Mutating a minibinder against a bacterial capsular polysaccharide biosynthesis protein

A leucine flanked by two lysines, near the N terminus of a bacterial capsular polysaccharide biosynthesis protein, marked the site where a helical minibinder of 94 residues was modelled. The structures and outcomes described here were all computed, and none was checked at the bench.

Target sequence: MNSETLKNKLKPIVYPIINFIPRRRLKNKNFTIICDNCWAGKVYQELGLPYQTPFVGLFVFSPDYIKMLKNLKYYLSGDIPLKFVKESKYIEDFDNAYPLALLDDIELHFLHYADEEEASQKWHRRLARIHWDNLYFKFNDNDACTYELMKEFEGLPYKSKVIFSSKNYSDLPSLVHFKSAEKQGYVGVDLKTYHRYFNAVTWLNKGGEDLTK

Starting binder: GLSRRQRRRARKFVPFLIAALLVFKEYKAKNPGRSDRDDEDFRGALFLAAMALAAEEGAYDGSEQGHEDLKNAYEEVVKNNPNASEEEVEAMFR

Predicted complex (target, then binder):
């Protein structure tokens, strides 16, 4: 049997195996996930991609996150210097275990950063990596979230939205119910559990919001 | 490099190694933005497929020695000599 015949027999075998590698099914590697916690960084890591979002190793409380999304181009313009602070409007007696910054009037909690210089440098560097023509928006029910804030998120004029929720609200089309988190009342560390409920590649292949127009 | 004994034991796999190399070359041509990790994952899937095909065609007997022989020869061709011609691969196992 010649090599060309064997090649043609081999391809139908190899490609189904490859299709289980999520990166292979991804149509467009140039995307930005706007995210309220560390989940976006995990997605890029699992796909073997460089971080193309500033939302890495940090989290944002839900009221601040919604405020940011309502004026996204302003907050992510690159023109706002970070002001590092020692007190939080959400955490009573903040212990300063990680750098906390104000981006104008919203708090960025740099949970996985060693110091302010690292946090500032990586935040501004990663802002330059945003793909404004292919944006995806992820929210969860941690960190001062309310049903009203979920409704505000749902009503934002962005098509590529997902809400990770411990509670199943049938009036929220973007909601993904994390059934295992229902008793707890919030999804928690969703980067560890989301695979049971949500296929990131399928979502990323639907096409993101284009804000360059 | 393979020893003389390793090359002799792997000669029966040569048509499958060449087929795999041709598939890998086509993959590289169709995926210019690929990473080293992408290549490693593809080579892994391609090895499993080559082994399955060699078994279907009767060249791989399922033995532990056969598995080692195929794996070592596959890595020498597809990983270590990804740009080799068919003639060069044949020469490697003469």
């Amino acid at each position: 049997m010649n090599s060309e015949t064997l090649k043609n027999k081999l391809k139908p075998i190899v490609y189904p195996i490859i299709n289980f590698i999520p990166r292979r099914r991804l149509k467009n590697k140039n995307f930005t996930i706007i995210c309220d916690n560390c989940w976006a960084g995990k997605v890029y890591q699992e796909l073997g991609l460089p971080y193309q979002t500033p939302f890495v190793g940090l989290f944002v409380f839900s009221p601040d996150y919604i405020k940011m999304l309502k004026n996204l181009k302003y907050y992510l313009s690159g023109d706002i210097p970070l002001k590092f602070v020692k007190e939080s409007k959400y955490i009573e007696d903040f212990d300063n275990a990680y750098p906390l910054a104000l981006l104008d009037d919203i708090e960025l909690h740099f949970l996985h950063y060693a110091d302010e210089e690292e946090a500032s440098q990586k935040w501004h560097r990663r802002l330059a990596r945003i793909h404004w023509d292919n944006l995806y928006f992820k929210f969860n029910d941690n960190d001062a979230c309310t049903y009203e804030l979920m409704k505000e998120f749902e009503g934002l004029p962005y098509k590529s939205k997902v809400i990770f929720s411990s509670k199943n609200y049938s009036d929220l089309p973007s909601l993904v119910h994390f059934k295992s988190a229902e008793k707890q009342g919030y999804v928690g560390v969703d980067l560890k559990t989301y695979h049971r409920y949500f296929n990131a590649v399928t979502w990323l292949n639907k096409g993101g919001e284009d804000l360059t127009k | 490099g393979l020893s003389r004994r390793q090359r002799r034991r792997a000669r029966k796999f040569v048509p499958f190694l060449i087929a795999a190399l041709l598939v890998f070359k086509e993959y590289k041509a169709k995926n210019p933005g690929r990473s080293d990790r992408d290549d490693e994952d593809f080579r892994g899937a391609l090895f499993l497929a080559a082994m399955a095909l060699a078994a279907e065609e009767g060249a791989y007997d399922g033995s532990e020695q056969g598995h080692e022989d195929l794996k070592n020869a596959y890595e020498e061709v597809v990983k270590n000599n990804p740009n080799a011609s068919e003639e060069e691969v044949e020469a490697m196992f003469r």

That leucine, L10, belonged to a nonpolar stripe on the target that also included L6, I13, V14, I17 and I18. Binder helices 1 and 2 lay along the stripe, and their glutamates E26 and E57 paired with target K11 and K9, respectively. Each variant was made from the best design at that point, called the reference, and ranked against it. All mutations were in the binder.

1. E26→N/F42→K replaced the glutamate paired with target K11 and a phenylalanine resting against target Y15 and I18. The variant ranked worse than the starting design. It could not be placed reliably on the target, so its contacts were unknown. Losing a salt bridge and putting a charge on a nonpolar surface were both plausible costs, and they could not be separated.

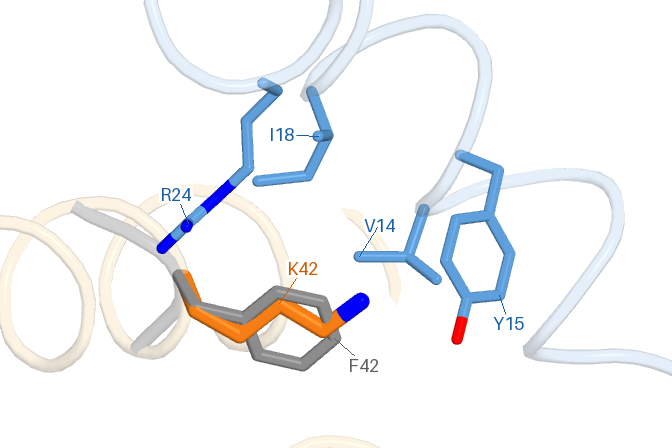
F42→K overlaid on the reference pose, with the old side chain gray, the new one orange and target V14, Y15, I18 and R24 blue. These views use one predicted model apiece and draw its polar contacts as dashes; some don't hold up in repeat predictions, and the text doesn't count them.

2. L53→Q altered a helix 2 leucine nestled among target L6, K9, L10 and I13. This ranked worse, with no dependable binding pose. Glutamine is close to leucine in size, but its amide needs hydrogen-bond partners, which this largely hydrocarbon patch probably could not supply.

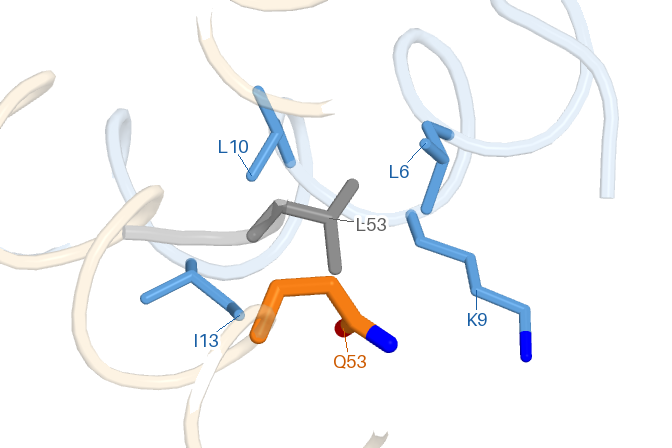
L53→Q beside target L6, K9, L10 and I13.

3. V23→A shortened a helix 1 side chain that touched target K7, L10 and K11. The result ranked worse, and its position on the target was uncertain. Alanine generally suits a helix better than valine, so the likelier cost was a poorer fit against L10 and the aliphatic stems of the lysines.

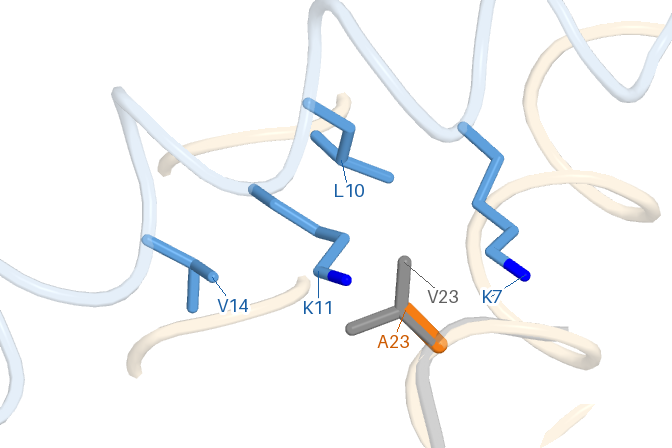
V23→A overlaid on the reference pose, near target K7, L10, K11 and V14.

4. A49→Y put an aromatic ring where a methyl group had met target I13 and V14. It ranked worse than the reference and gave no trustworthy pose. Alanine lets helices approach closely, and there may have been no room between them for tyrosine.

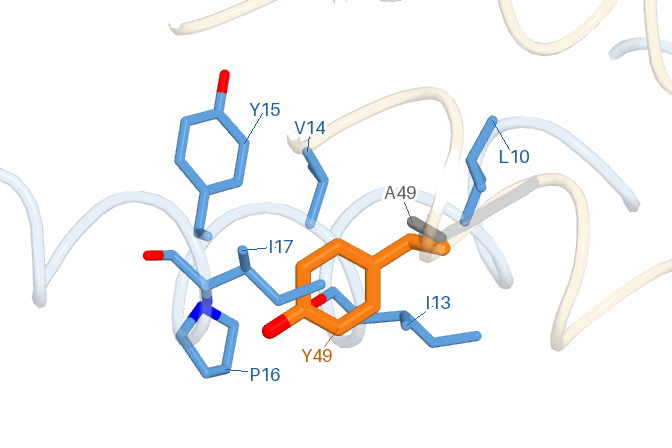
A49→Y overlaid on the reference pose, facing target L10, I13, V14 and I17.

5. A19→L enlarged a helix 1 residue lying against target L6 and K7. The ranking was worse, and the starting design remained the reference. No arrangement was predicted with confidence, but since both side chains are nonpolar, crowding seemed the simplest explanation.

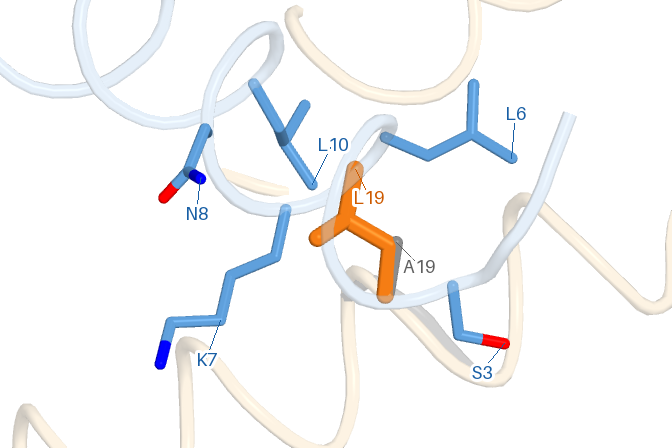
A19→L overlaid on the reference pose, among target S3, L6, K7, N8 and L10.

6. I18→V/L53→F trimmed the isoleucine touching target S3 and placed a ring where leucine had met target L6, K9, L10 and I13. The pair ranked worse, leaving the pose unresolved. A flat, rigid ring might have fitted poorly where a branched side chain had sat, although this variant alone could not assign the loss to either mutation.

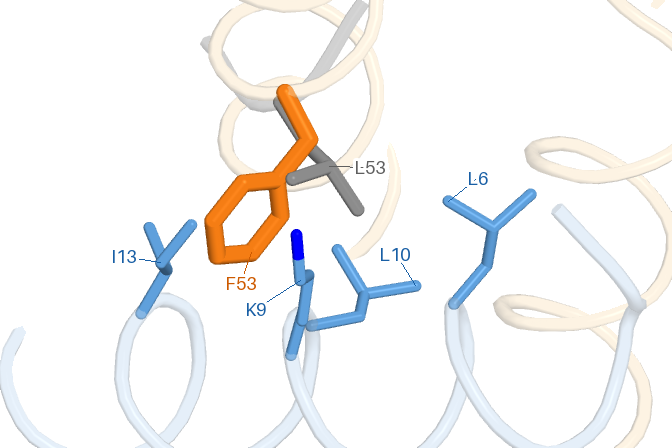
L53→F overlaid on the reference pose, with target L6, K9, L10 and I13.

7. K71→H changed a helix 3 lysine that had no consistent contact with the target. This variant ranked far better and became the reference. H71 hydrogen-bonded to the backbone of target G48 and lay against L49 and P50, in a loop outside the stripe. The pose also shifted: binder F47 reached target G48, and binder D41 left target I21 for a salt bridge with R24. A compact ring that both packs and hydrogen-bonds probably suited the loop better than a flexible lysine, though some of the gain may have come from the repositioning.

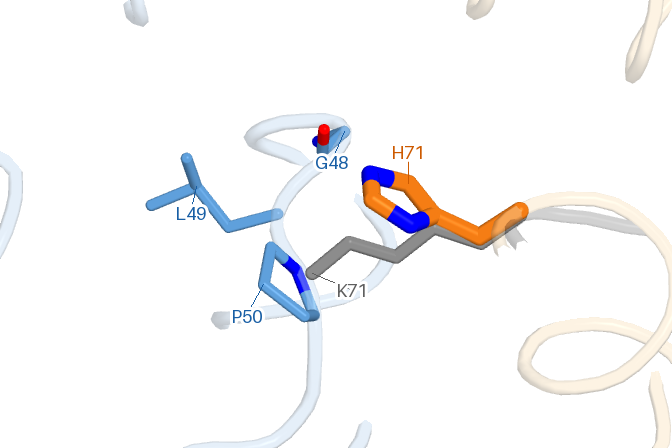
K71→H near target G48, L49 and P50, with the old binder overlaid on the new pose.

8. L22→R/M51→R, made with H71 in place, replaced a leucine resting on target K7 and a methionine that only grazed target Q45. Together they ranked far better, and both were carried forward in the new reference. R22 kept the contact with K7, despite their like charges, and added a salt bridge to target E4 and a hydrogen bond to S3. R51 hydrogen-bonded to the backbone of Q45, while binder H67 gained contact with target G48. Arginine's reach apparently allowed polar bonds beside the nonpolar core, but neither mutation was tried alone.

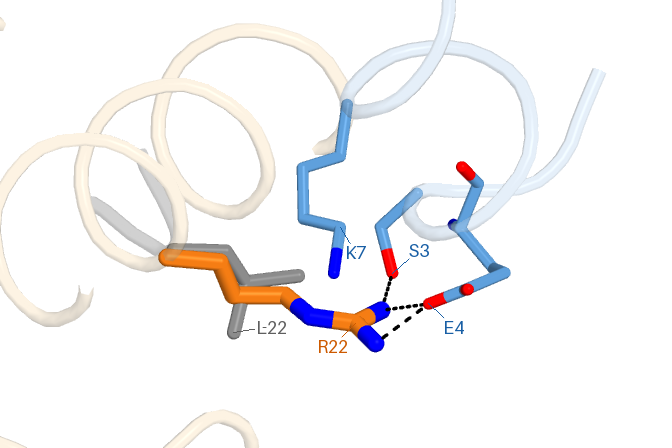
L22→R with target S3, E4 and K7.

9. A45→D/E68→D added a charge where alanine had touched target I18, and shortened a glutamate that lay on target Y51 and paired with R125, R126 and R129. The variant ranked far worse. D45 formed a salt bridge with target R24, but binder D41 lost its own. D68 kept its other partners but no longer reached R129, and binder H71 lost its bond to target G48. The new ion pair thus seemed merely to displace an existing one, while the shorter acid may have loosened helix 3.

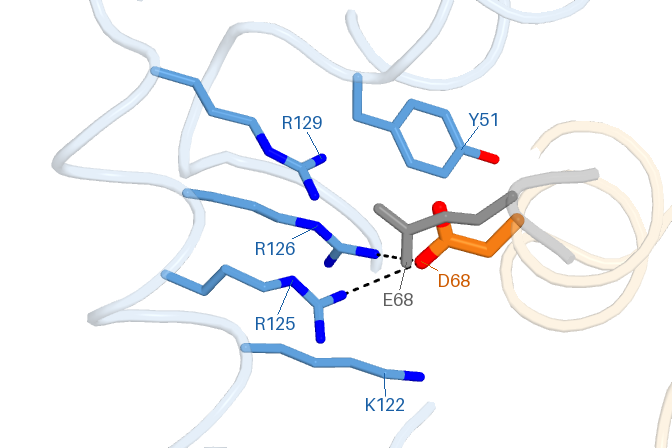
E68→D beside target Y51, K122, R125, R126 and R129.

10. V23→W/S63→W substituted tryptophan for the valine against target K7, L10 and K11, and for a loop serine in marginal contact with target Q45 and Y51. This combination ranked far worse. W23 retained valine's neighbours and hydrogen-bonded to the K7 backbone, and W63 reached target H112, but the salt bridge from binder E26 to target K11 disappeared. Bulk at position 23 may have disturbed a fit that valine satisfied, although W63 could also have contributed.

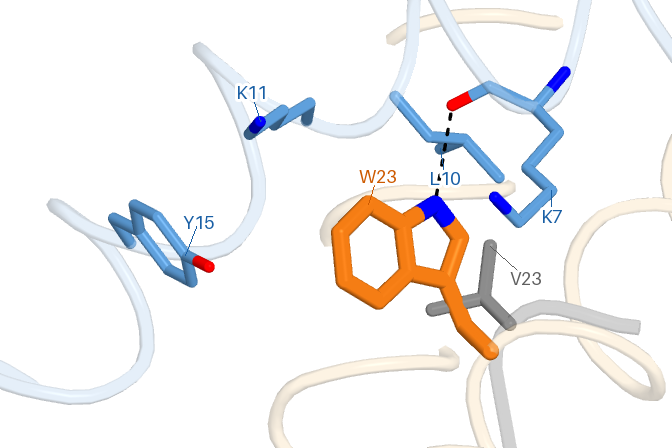
V23→W among target K7, L10, K11 and Y15.

11. A20→Y enlarged a helix 1 alanine that only brushed target L10. It ranked far worse than the reference. Tyrosine made hardly more contact with L10, and although new contacts appeared elsewhere, binder R22 lost its hydrogen bond to target S3 and its packing against E4. Accommodating the ring may have nudged helix 1 out of position.

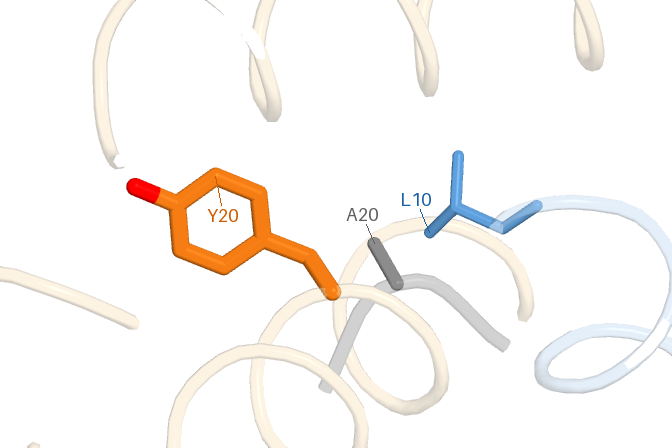
A20→Y next to target L10.

12. E57→S/H67→D removed a glutamate that touched target M1 and paired with K9, along with a histidine that contacted target Q45, G48 and Y51 and hydrogen-bonded to the L49 backbone. A far worse ranking followed. S57 had no persistent partner, and D67 retained only Q45. Binder L53 also lost target L6, and binder E64 lost its backbone hydrogen bond with target Y51. Contacts thinned at both the stripe and the loop, so either mutation could have been responsible.

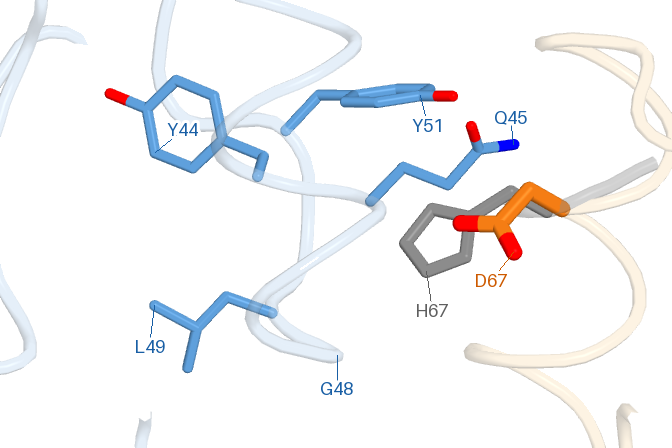
H67→D with target Y44, Q45, G48, L49 and Y51.

13. A50→F/H67→D combined the same replacement of the loop-contacting histidine with a ring at an alanine that scarcely reached target L10. The variant ranked far worse and could not be positioned with confidence. Its shared mutation with variant 12 cast suspicion on aspartate, which ordinarily cannot donate a side-chain hydrogen bond as histidine can, but crowding by F50 remained possible.

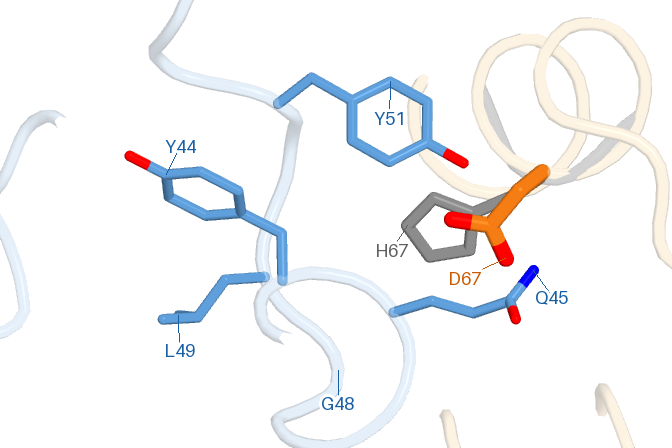
H67→D in the A50→F/H67→D variant, near target Y44, Q45, G48, L49 and Y51.

14. I18→V, now on its own, shortened the isoleucine beside target S3. The ranking was essentially unchanged, and the reference kept isoleucine. Valine still touched S3, suggesting that the extra carbon mattered little. This pointed to L53→F as the likelier problem in variant 6, although that variant had been built on an earlier reference.

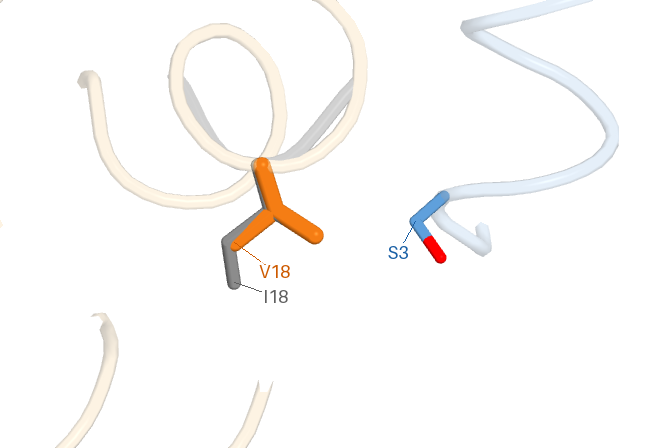
I18→V beside target S3.

15. L48→V shortened a helix 2 leucine that leaned against target I21. The change ranked far worse. V48 still touched I21, while binder L46 lost contact with target V14 and binder E64 gained a hydrogen bond to the backbone of target G57. These small differences did not explain so large a drop, though valine's weaker preference for helices may have played a part.

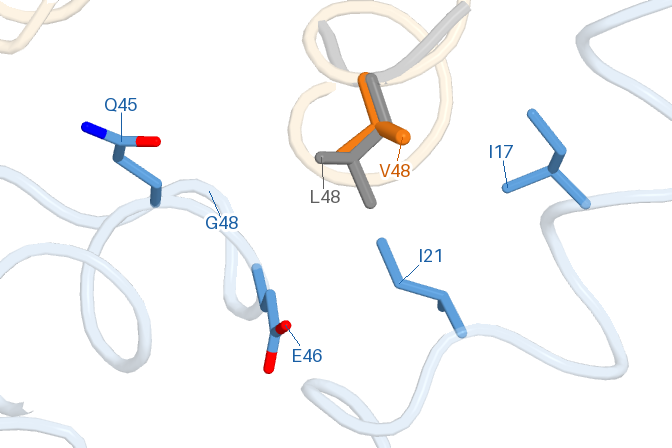
L48→V with target I17, I21, Q45, E46 and G48.

The best design was variant 8, carrying L22→R/M51→R/K71→H. It ranked far better than the start, and its interface was predicted with confidence.

Final binder: GLSRRQRRRARKFVPFLIAALRVFKEYKAKNPGRSDRDDEDFRGALFLAARALAAEEGAYDGSEQGHEDLHNAYEEVVKNNPNASEEEVEAMFR

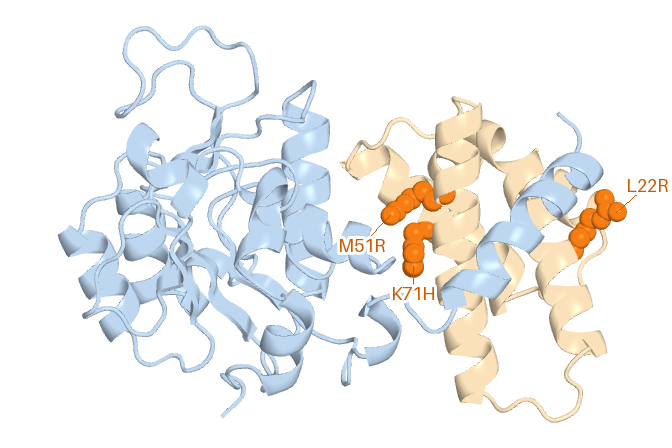
The whole final complex, with the target pale blue, the binder pale orange and the side chains changed from the start as orange spheres.

Along the target's nonpolar stripe, the predictions favored a close fit: alanine at binder positions 19, 20 and 49, valine at 23 and leucine at 53, with another leucine at 48 against target I21. Binder F16, F42, A45 and L46 completed this surface, though none was varied alone, and position 18 accepted either isoleucine or valine. At the edges, the favored design used long charged side chains, with binder R22 reaching target E4, E26 reaching K7 and K11, and E57 reaching K9. Binder D41 paired with target R24.

Around the target's G48–Y51 loop, the predictions favored side chains able to hydrogen-bond to backbone. Binder H71 was the clearest case, while the evidence for R51 and H67, like that for R22, came from paired mutations. The same caution applied to binder E68, whose length let it span target R125, R126 and R129. The changes to avoid, on these predictions, were enlarging the interface alanines, putting polar groups on the stripe, reshaping its central aliphatic contacts and adding new contacts at the expense of established salt bridges.